# Side-chain replacements in a three-helix minibinder against a Streptomyces family I36 protein

## The starting interface

The target was a peptidase inhibitor family I36 protein from Streptomyces, and the binder was a 64-residue minibinder. All structures and binding effects described here were calculated; none was measured.

Target sequence: MSMSTVLRKAGALAVAITAAITLGTSQAQATTAAGTVHGCPSGAFCIYPENAEWNNDVPSHIYWEGMYNLVDQYGHHYLLNNQTDGWVVDICRKYNGVDCPWYMVQGASWSLDLTEINSVVLRPRW

Starting design: SLSEVEQYMEAFEELAEQGKLSDSQIEDFQRIVDMYEDALDEDSPFDVSEDQILVQFQALAASL

The two are predicted to dock like this:
């Protein structure tokens, strides 16, 4: 797995790994929580409820690598690809990862009408 | 002047003509262009913003 040098720090250069230590210098006190974005854990792809934007930073679905059929997802949802190592998400019209004209690179955040979207595939870019 | 997305498109077209893109990078480039065209198409369900298309191109550029 490799990340491009240009993309490895998209916004992340401003995110300090302020290492967590209880003794005076708290490493868990990064000014932007390293890895977690809008409540989506590092390494995950997240979908948020219909018409709820980031839903107070609470995803409705959290996905880890693999293919997932979507059920009863209608209208516009926020999507966040917070995966690591350059992993992407294919956005597929049919079930089972079939007919995937669109894909989200690492770090992408979309508002997308999911009515005609029936599966997603979390995969390495290569 | 060209928009930032269009500047990326011209740059990648030049790289492809020079043989500097792998087969998978060419495929990704074509997919991103198709996504941009879908985003402009009022009949397409794909309606992400131009800023998000730019993110796609930036990620591809980073893979060079």
């Amino acid at each position: 797995m490799s990340m491009s040098t240009v993309l490895r720090k998209a916004g992340a250069l401003a995110v300090a790994i302020t290492a967590a230590i209880t003794l005076g210098t708290s490493q868990a006190q990064a000014t932007t929580a390293a890895g977690t974005v809008h409540g989506c854990p590092s390494g995950a792809f997240c979908i948020y409820p219909e018409n709820a934007e980031w839903n107070n930073d609470v995803p409705s679905h959290i996905y880890w690598e693999g293919m997932y059929n979507l059920v009863d997802q209608y209208g516009h949802h926020y999507l966040l690809n917070n995966q690591t190592d350059g992993w992407v998400v294919d956005i597929c019209r049919k079930y089972n990862g079939v007919d995937c004209p669109w894909y989200m690179v690492q770090g992408a955040s979309w508002s997308l009408d999911l009515t005609e979207i029936n599966s997603v595939v979390l995969r390495p870019r290569w | 002047s060209l928009s930032e997305v269009e500047q990326y498109m011209e740059a990648f077209e030049e790289l492809a003509e020079q043989g500097k893109l792998s087969d998978s990078q060419i495929e990704d480039f074509q997919r991103i262009v198709d996504m941009y065209e879908d985003a402009l198409d009022e009949d397409s369900p794909f309606d992400v913003s131009e800023d998000q298309i730019l993110v796609q191109f930036q990620a591809l550029a980073a893979s060079l």

The starting design sat with helix 2, helix 3 and the loop between them against the target, while helix 1 made no notable contact. On helix 2, D28 formed a salt bridge with the target's R125 and R31 formed one with D90, while M35 packed against W102, Y103 and W110. In the loop, P45, F46 and V48 covered target tryptophans and D47 hydrogen-bonded to H76. On helix 3, Q52 and Q56 bonded to the target's backbone and A59 lay against V105.

## The connecting loop and the inner face of helix 3

The first mutant combined D47Q + V48M + Q56Y. In the starting design, D47 bonded to the target's H76, V48 packed on W110, and the Q56 side chain bonded to the backbone of Y103 and V105. Predicted affinity fell sharply, and the starting design was kept. The mutant could not be placed reliably, so its contacts are unknown. One possible factor is that tyrosine lacks the amide with which Q56 had met the backbone.

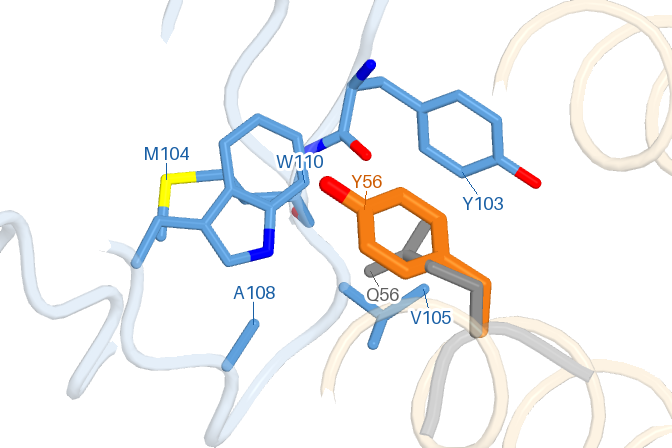
Q56Y laid onto the earlier design's pose, with the old side chain in gray, the new one in orange and target residues, including Y103, V105 and W110, in blue. These views use one predicted model apiece and draw its polar contacts as dashes; the text goes by what most predictions agree on, which may be fewer bonds.

The next mutant, again built on the starting design, carried Q56R + A62V. Q56 had the backbone bonds just described; A62, further along helix 3, had no steady target contact. The pair was predicted to be strongly damaging and was dropped. No trustworthy placement emerged here either. Arginine also lacks glutamine's neutral amide and adds a positive charge, which may have suited this backbone site poorly.

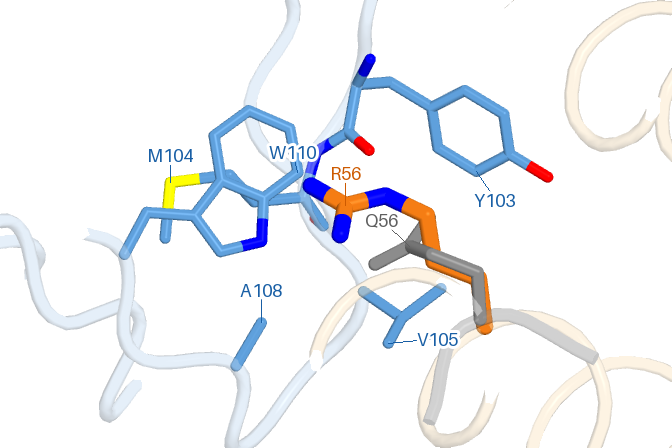
Q56R laid onto the earlier design's pose, near target residues Y103, M104, V105, A108 and W110.

P45D + Q52D followed, on the same background. P45 had packed on the target's W102 and E116, and Q52 had bonded to the backbone of S109 while resting on W110. This mutant was predicted to bind far more weakly, so the starting design remained the best design so far. Its pose was unresolved. Two added negative charges, one of them near E116, offer a plausible but untested reason.

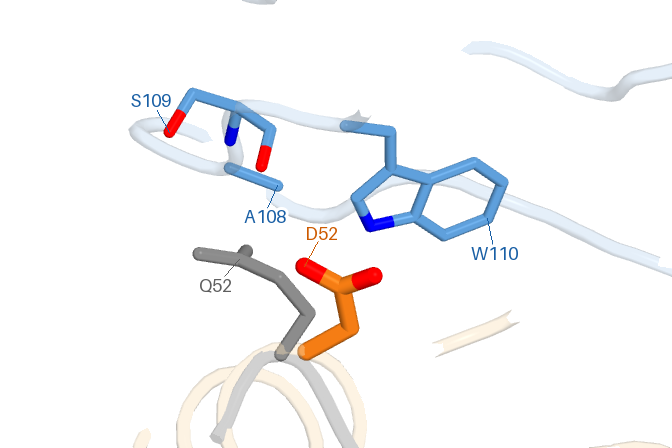
Q52D laid onto the earlier design's pose, near target residues A108, S109 and W110.

## Helix 2 beside the target's C-terminal end

D28M + I32S changed two helix 2 positions. D28 had held its salt bridge with the target's R125, and I32 had only grazed Y103. The double replacement was predicted to stabilize the complex, and both changes were carried forward. The binder shifted; M28 now packed on Y103 and W126, and S32 hydrogen-bonded to Y103. Contact with two aromatic rings may have outweighed the lost charge pair, though the two replacements were not separated.

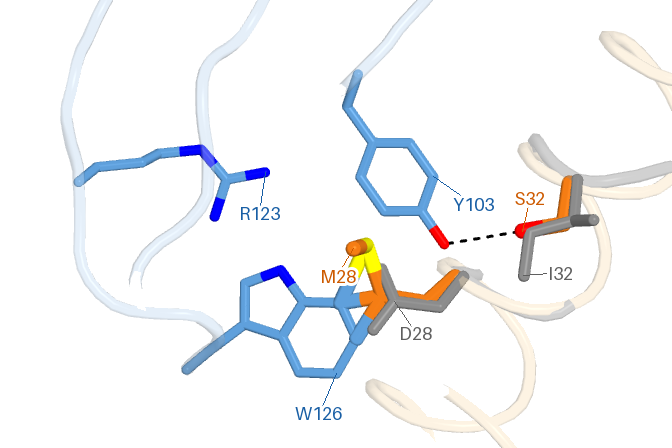
D28M and I32S in the new pose, with the old binder laid on, near target residues Y103, R123 and W126.

## The loop at H76

E10Y + S44A + D47P was then made from the best design so far. E10 on helix 1 and S44 in the loop touched nothing steadily, while D47 hydrogen-bonded to the target's H76. The result was a large predicted loss, and the mutant was set aside. P47 made only slight contact with S111 and L112, and after a shift in pose P45 no longer packed on W102. Proline's side chain cannot hydrogen-bond, which may have contributed.

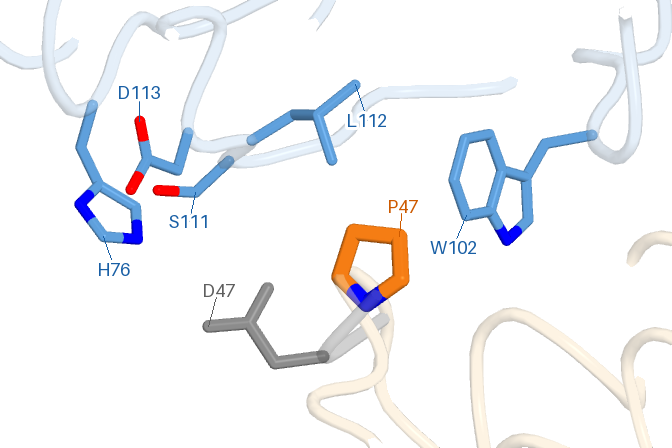
D47P in the connecting loop, near target residues H76, W102, S111, L112 and D113.

## Helix 3 along V105

Q52A + A59F altered two helix 3 positions. Q52 had bonded to the backbone of the target's S109 and packed on W110; A59 had rested on V105. Predicted affinity rose, making this the best design so far. A52 kept contact with W110 but lost the backbone bond, while F59 covered both V105 and Q106. The pose moved, bringing E27 against W126 and costing R31 its salt bridge with D90. The larger nonpolar surface of F59 may have helped, but the pair leaves its share unresolved.

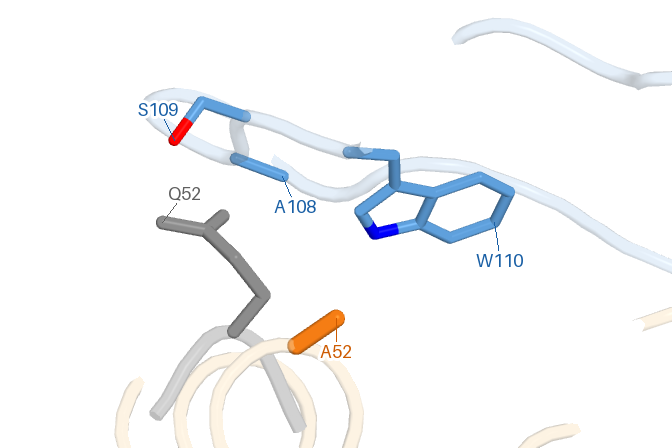
Q52A on helix 3, near target residues A108, S109 and W110.

E6N + F59M + A61K was tested on that design. E6 had no steady contact, F59 packed on the target's V105 and Q106, and A61 lay only loosely near I17. The combination was predicted to destabilize the complex strongly and was rejected. M59 kept V105 but not Q106, and K61 found no steady partner. R31 regained its bridge to D90, yet E27 and R31 both left W126. Loss of the aromatic ring at 59 may have mattered.

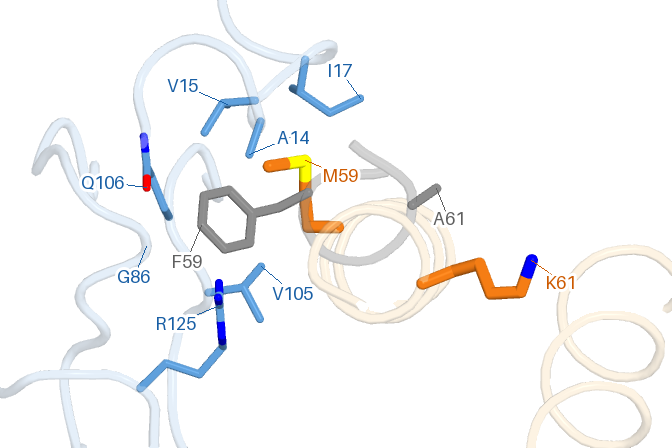
F59M and A61K on helix 3, near target residues I17, G86, V105, Q106 and R125.

F12W + E14F + F59A kept the focus on position 59. F12 had no steady target contact, E14 had a faint one with V6, and F59 still packed on V105 and Q106. The mutant was predicted to bind more weakly, by a plain rather than a large margin, and was not kept. A59 touched only V105, and neither new helix 1 aromatic gained a steady contact. The smaller side chain probably covered less of the target.

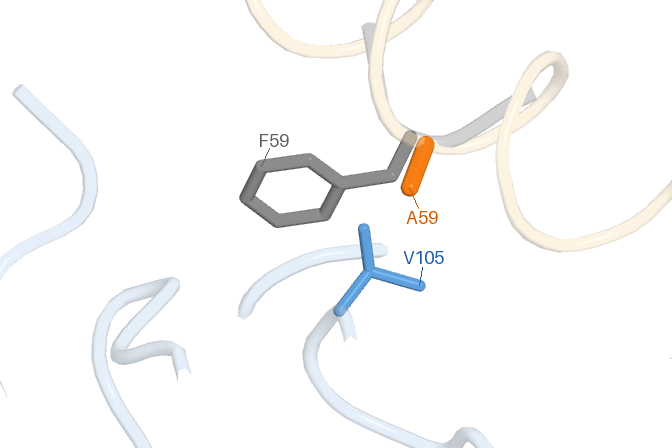
F59A in the new pose, with the old binder laid on, near target residue V105.

E6Y + F59M returned to methionine at 59, with E6 again starting without a steady contact and F59 on V105 and Q106. Predicted affinity dropped heavily, and the mutant was discarded. M59 packed on V105 and G107, while Y6 touched nothing steadily. R31 recovered D90, but E27 and R31 again lost W126. These mixed changes do not explain the size of the drop.

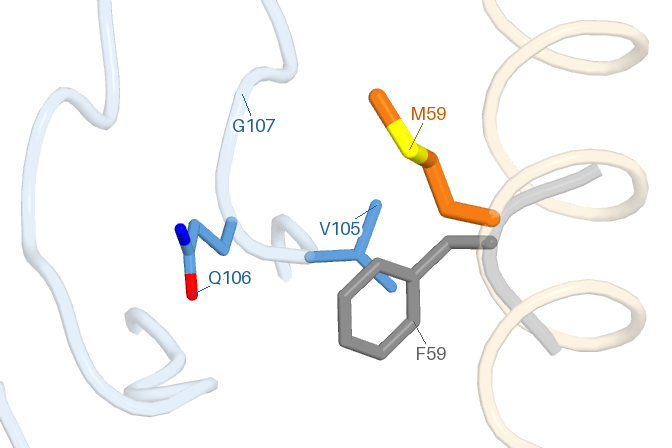
F59M in the new pose, with the old binder laid on, near target residues V105, Q106 and G107.

E10I + E13I + Q56I joined two helix 1 replacements to one on helix 3. E10 just reached the target's T5, E13 had no steady contact, and Q56 bonded to the Y103 backbone and side chain while packing on Y103 and V105. This mutant was predicted to be severely damaging and was abandoned, with no dependable pose to inspect. Isoleucine's side chain cannot form hydrogen bonds, a likely handicap at 56.

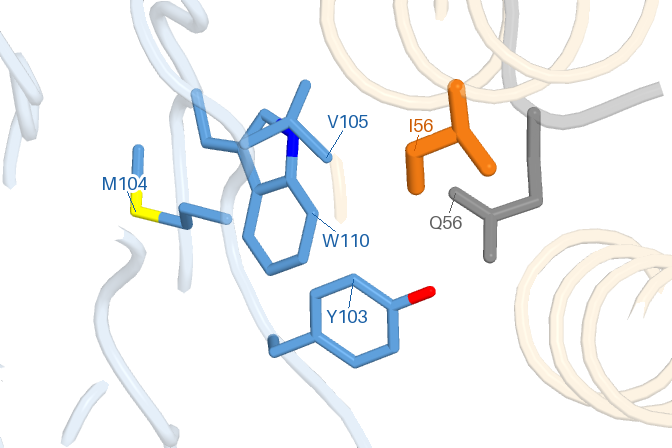
Q56I on helix 3, near target residues Y103, M104, V105 and W110.

## F46 and R31 around the aromatic strand

E13T + F46V was the next mutant. E13 had no steady contact, whereas F46 in the loop packed on the target's W102, W110 and L112. The pair brought a large predicted decline, leaving the best design so far unchanged. The interface could not be modelled with confidence. Valine is smaller than phenylalanine and has no ring, so it may have covered the tryptophans less well.

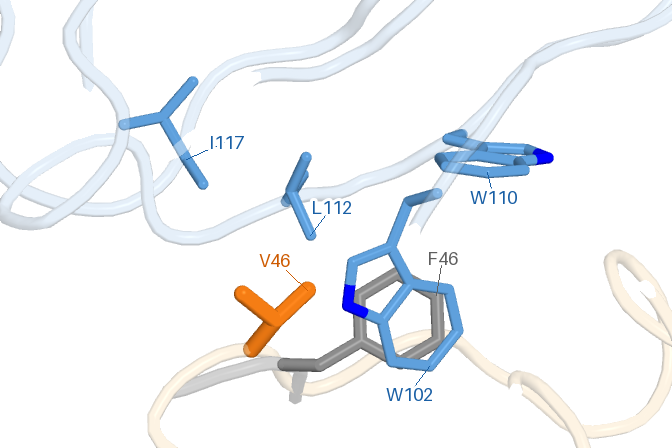
F46V in the connecting loop, near target residues W102, W110, L112 and I117.

E10T + R31M turned to the middle of helix 2. E10 made its slight contact with T5; R31 bonded to the backbone of the target's C100 and packed on Y103 and W126. The mutant was predicted to bind much more weakly and went no further. Its pose was also uncertain. Methionine has neither arginine's charge nor its hydrogen-bonding groups, which could account for part of the loss.

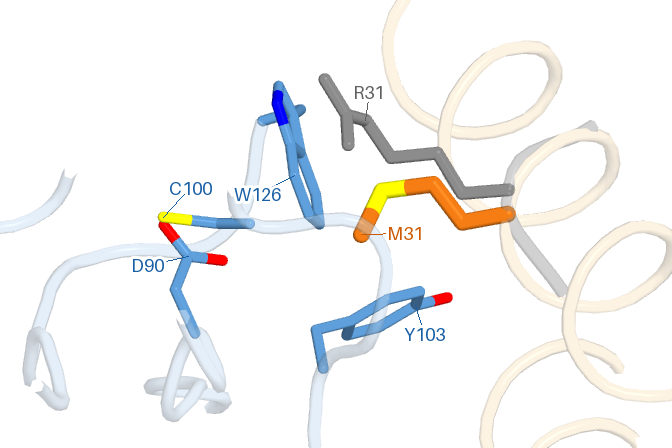
R31M laid onto the earlier design's pose, near target residues D90, C100, Y103 and W126.

## Helices 2 and 3 together

M28E + A52Q + V55L spanned both helices, returning position 52 to its original residue. M28 packed on the target's Y103, R125 and W126 and made a backbone bond to Y103; A52 packed on W110; V55 only grazed V105. The combination was predicted to be advantageous, and all three replacements were carried forward. E28 formed a salt bridge with R125, Q52 recovered its bond to the S109 backbone, and L55 packed on V105 and A108. R31 also regained D90. Opposite charges at E28 and R125 may have helped, but no single replacement can claim the gain.

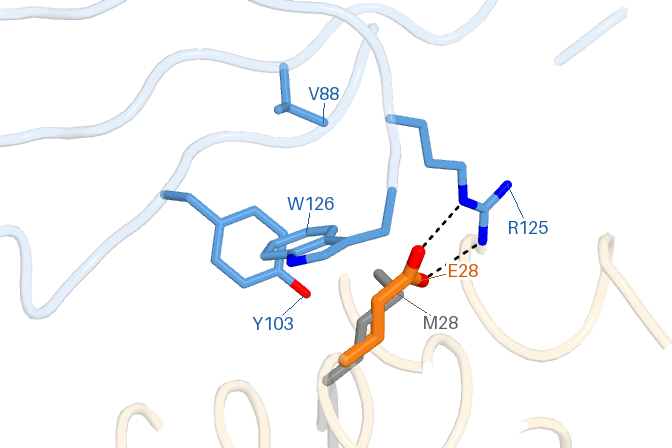
M28E on helix 2, near target residues V88, Y103, R125 and W126.

F46L + L55F was made from this new best design. F46 packed on W102 and W110, and L55 on V105 and A108. The complex was predicted to be less stable, and the mutant was passed over. L46 kept both tryptophans, and F55 even added G107. Elsewhere, M35 lost Y103 and Q56 lost its bond to the V105 backbone. The larger ring at 55 may have disturbed its neighbors, although the contacts do not settle this.

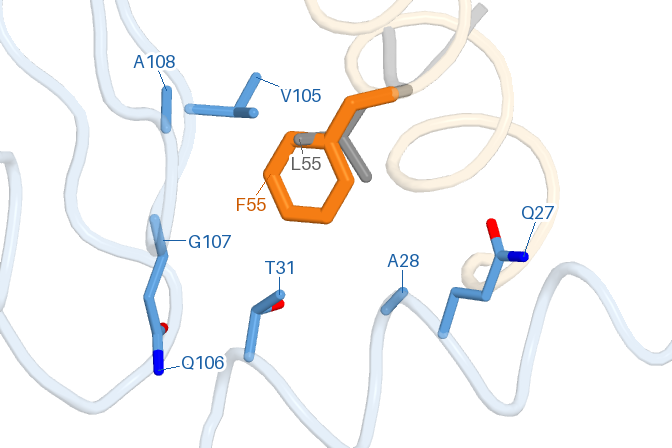
L55F on helix 3, near target residues V105, Q106, G107 and A108.

D47S + F59A paired the loop with the end of helix 3. D47 bonded to H76; F59 now packed on the target's G86, V88, V105 and R125, with a backbone bond to R125. Predicted affinity fell, though not drastically, and the replacements were not retained. S47 had only weak contacts, and A59 kept V105 and the backbone bond but lost the rest. Less side-chain surface at 59 is a reasonable partial explanation.

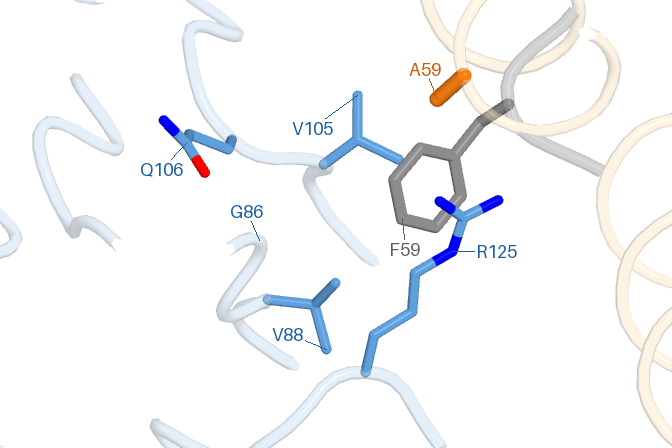
F59A on helix 3, near target residues G86, V88, V105, Q106 and R125.

E27S + Q52Y + L55E came next. E27 packed on the target's W126, Q52 bonded to the S109 backbone beside W110, and L55 covered V105 and A108. The mutant was predicted to be highly damaging and was left behind. S27 and E55 had no steady contact. Y52 packed on W102, V105 and W110 and bonded to the backbone of Y103 and V105, so new contacts there did not rescue the combination. A charged side chain at 55 probably suited the nonpolar V105 surface poorly.

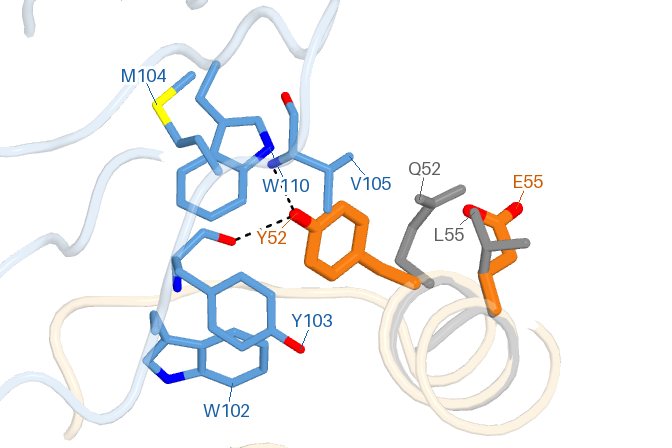
Q52Y and L55E in the new pose, with the old binder laid on, near target residues W102, Y103, M104, V105 and W110.

Q56M + F59M replaced two helix 3 neighbors. Q56 bonded to the backbone of Y103 and V105 and packed on both residues; F59 had its broad contact around V88, V105 and R125. The pair was predicted to weaken binding, and the best design so far stood. M56 still packed on Y103 and V105 but lost both hydrogen bonds, while M59 kept only V105. Methionine's lack of an amide may explain part of the fall.

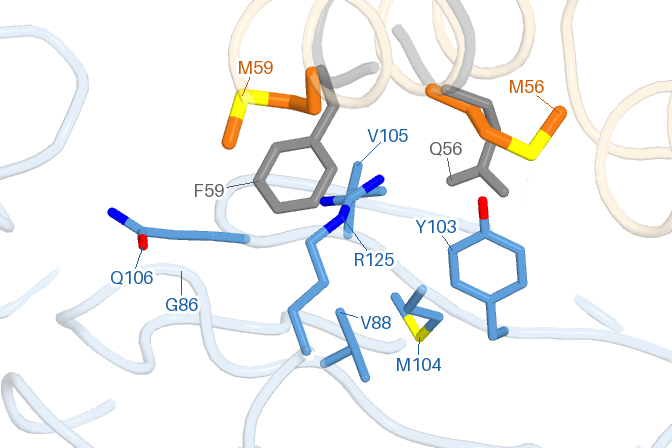
Q56M and F59M on helix 3, near target residues V88, Y103, V105, Q106 and R125.

L2F + E27R + F46I spread across the binder. L2, near the start of the chain, had no steady contact; E27 packed on W126; F46 packed on W102 and W110. A steep predicted loss followed, and none of the three was adopted. F2 stayed without a steady contact, and R27 lost W126. I46 kept both tryptophans and added L112, so its own contacts do not explain the outcome. D47 also lost its bond to H76.

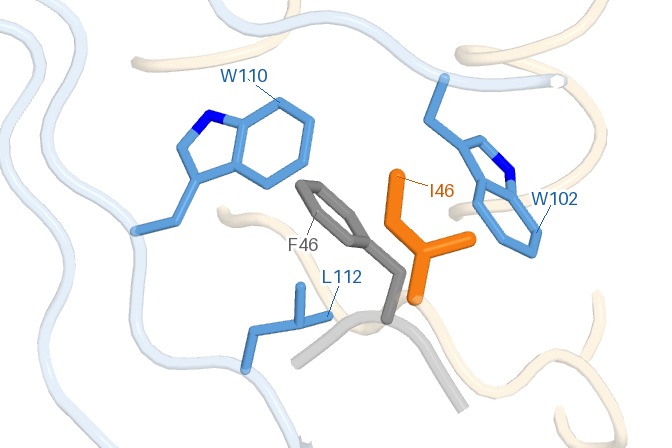
F46I in the connecting loop, near target residues W102, W110 and L112.

## What this target wants from a binder

The overall best design was the one carrying D28E + I32S + V55L + A59F relative to the start, and it was predicted to bind far more tightly than the starting design.

Final design: SLSEVEQYMEAFEELAEQGKLSDSQIEEFQRSVDMYEDALDEDSPFDVSEDQILLQFQFLAASL

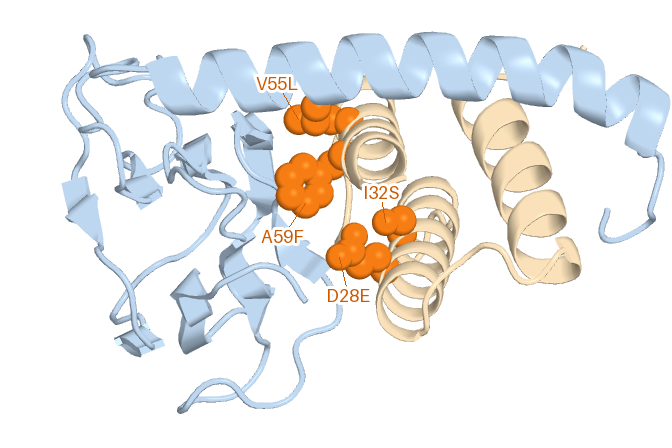
The whole final complex, with the target in pale blue, the binder in pale orange and the side chains that differ from the start as orange spheres.

The predictions favored a helix 2 that meets both charge and aromatic surface. E28 paired with the target's R125, R31 with D90, and S32 bonded to Y103. M28 was also favored over D28 in its pair, so charge was not the only workable answer there. E27 belonged near W126; serine and arginine lost that contact, though always among other replacements.

In the loop, the predictions favored a large nonpolar residue at 46 over W102 and W110, with phenylalanine preferred to valine, leucine or isoleucine in the combinations tried. They also favored keeping D47 near H76 and avoiding aspartate at 45.

On helix 3, Q56 looked like the firmest requirement: an amide able to reach the backbone of Y103 and V105. Tyrosine, arginine, isoleucine and methionine all accompanied losses. Position 52 was more forgiving, since both alanine and glutamine appeared in improved designs, while aspartate and tyrosine appeared in poor ones. Leucine suited 55 better than the bulkier phenylalanine or charged glutamate, and phenylalanine at 59 fared better than alanine or methionine beside V105.

Most of these replacements were tested in company, so the preferences are leads rather than isolated effects. The safest reading is to keep nonpolar bulk over the tryptophans and V105, match charges at R125 and D90, and avoid giving up side chains that bond to the target's backbone.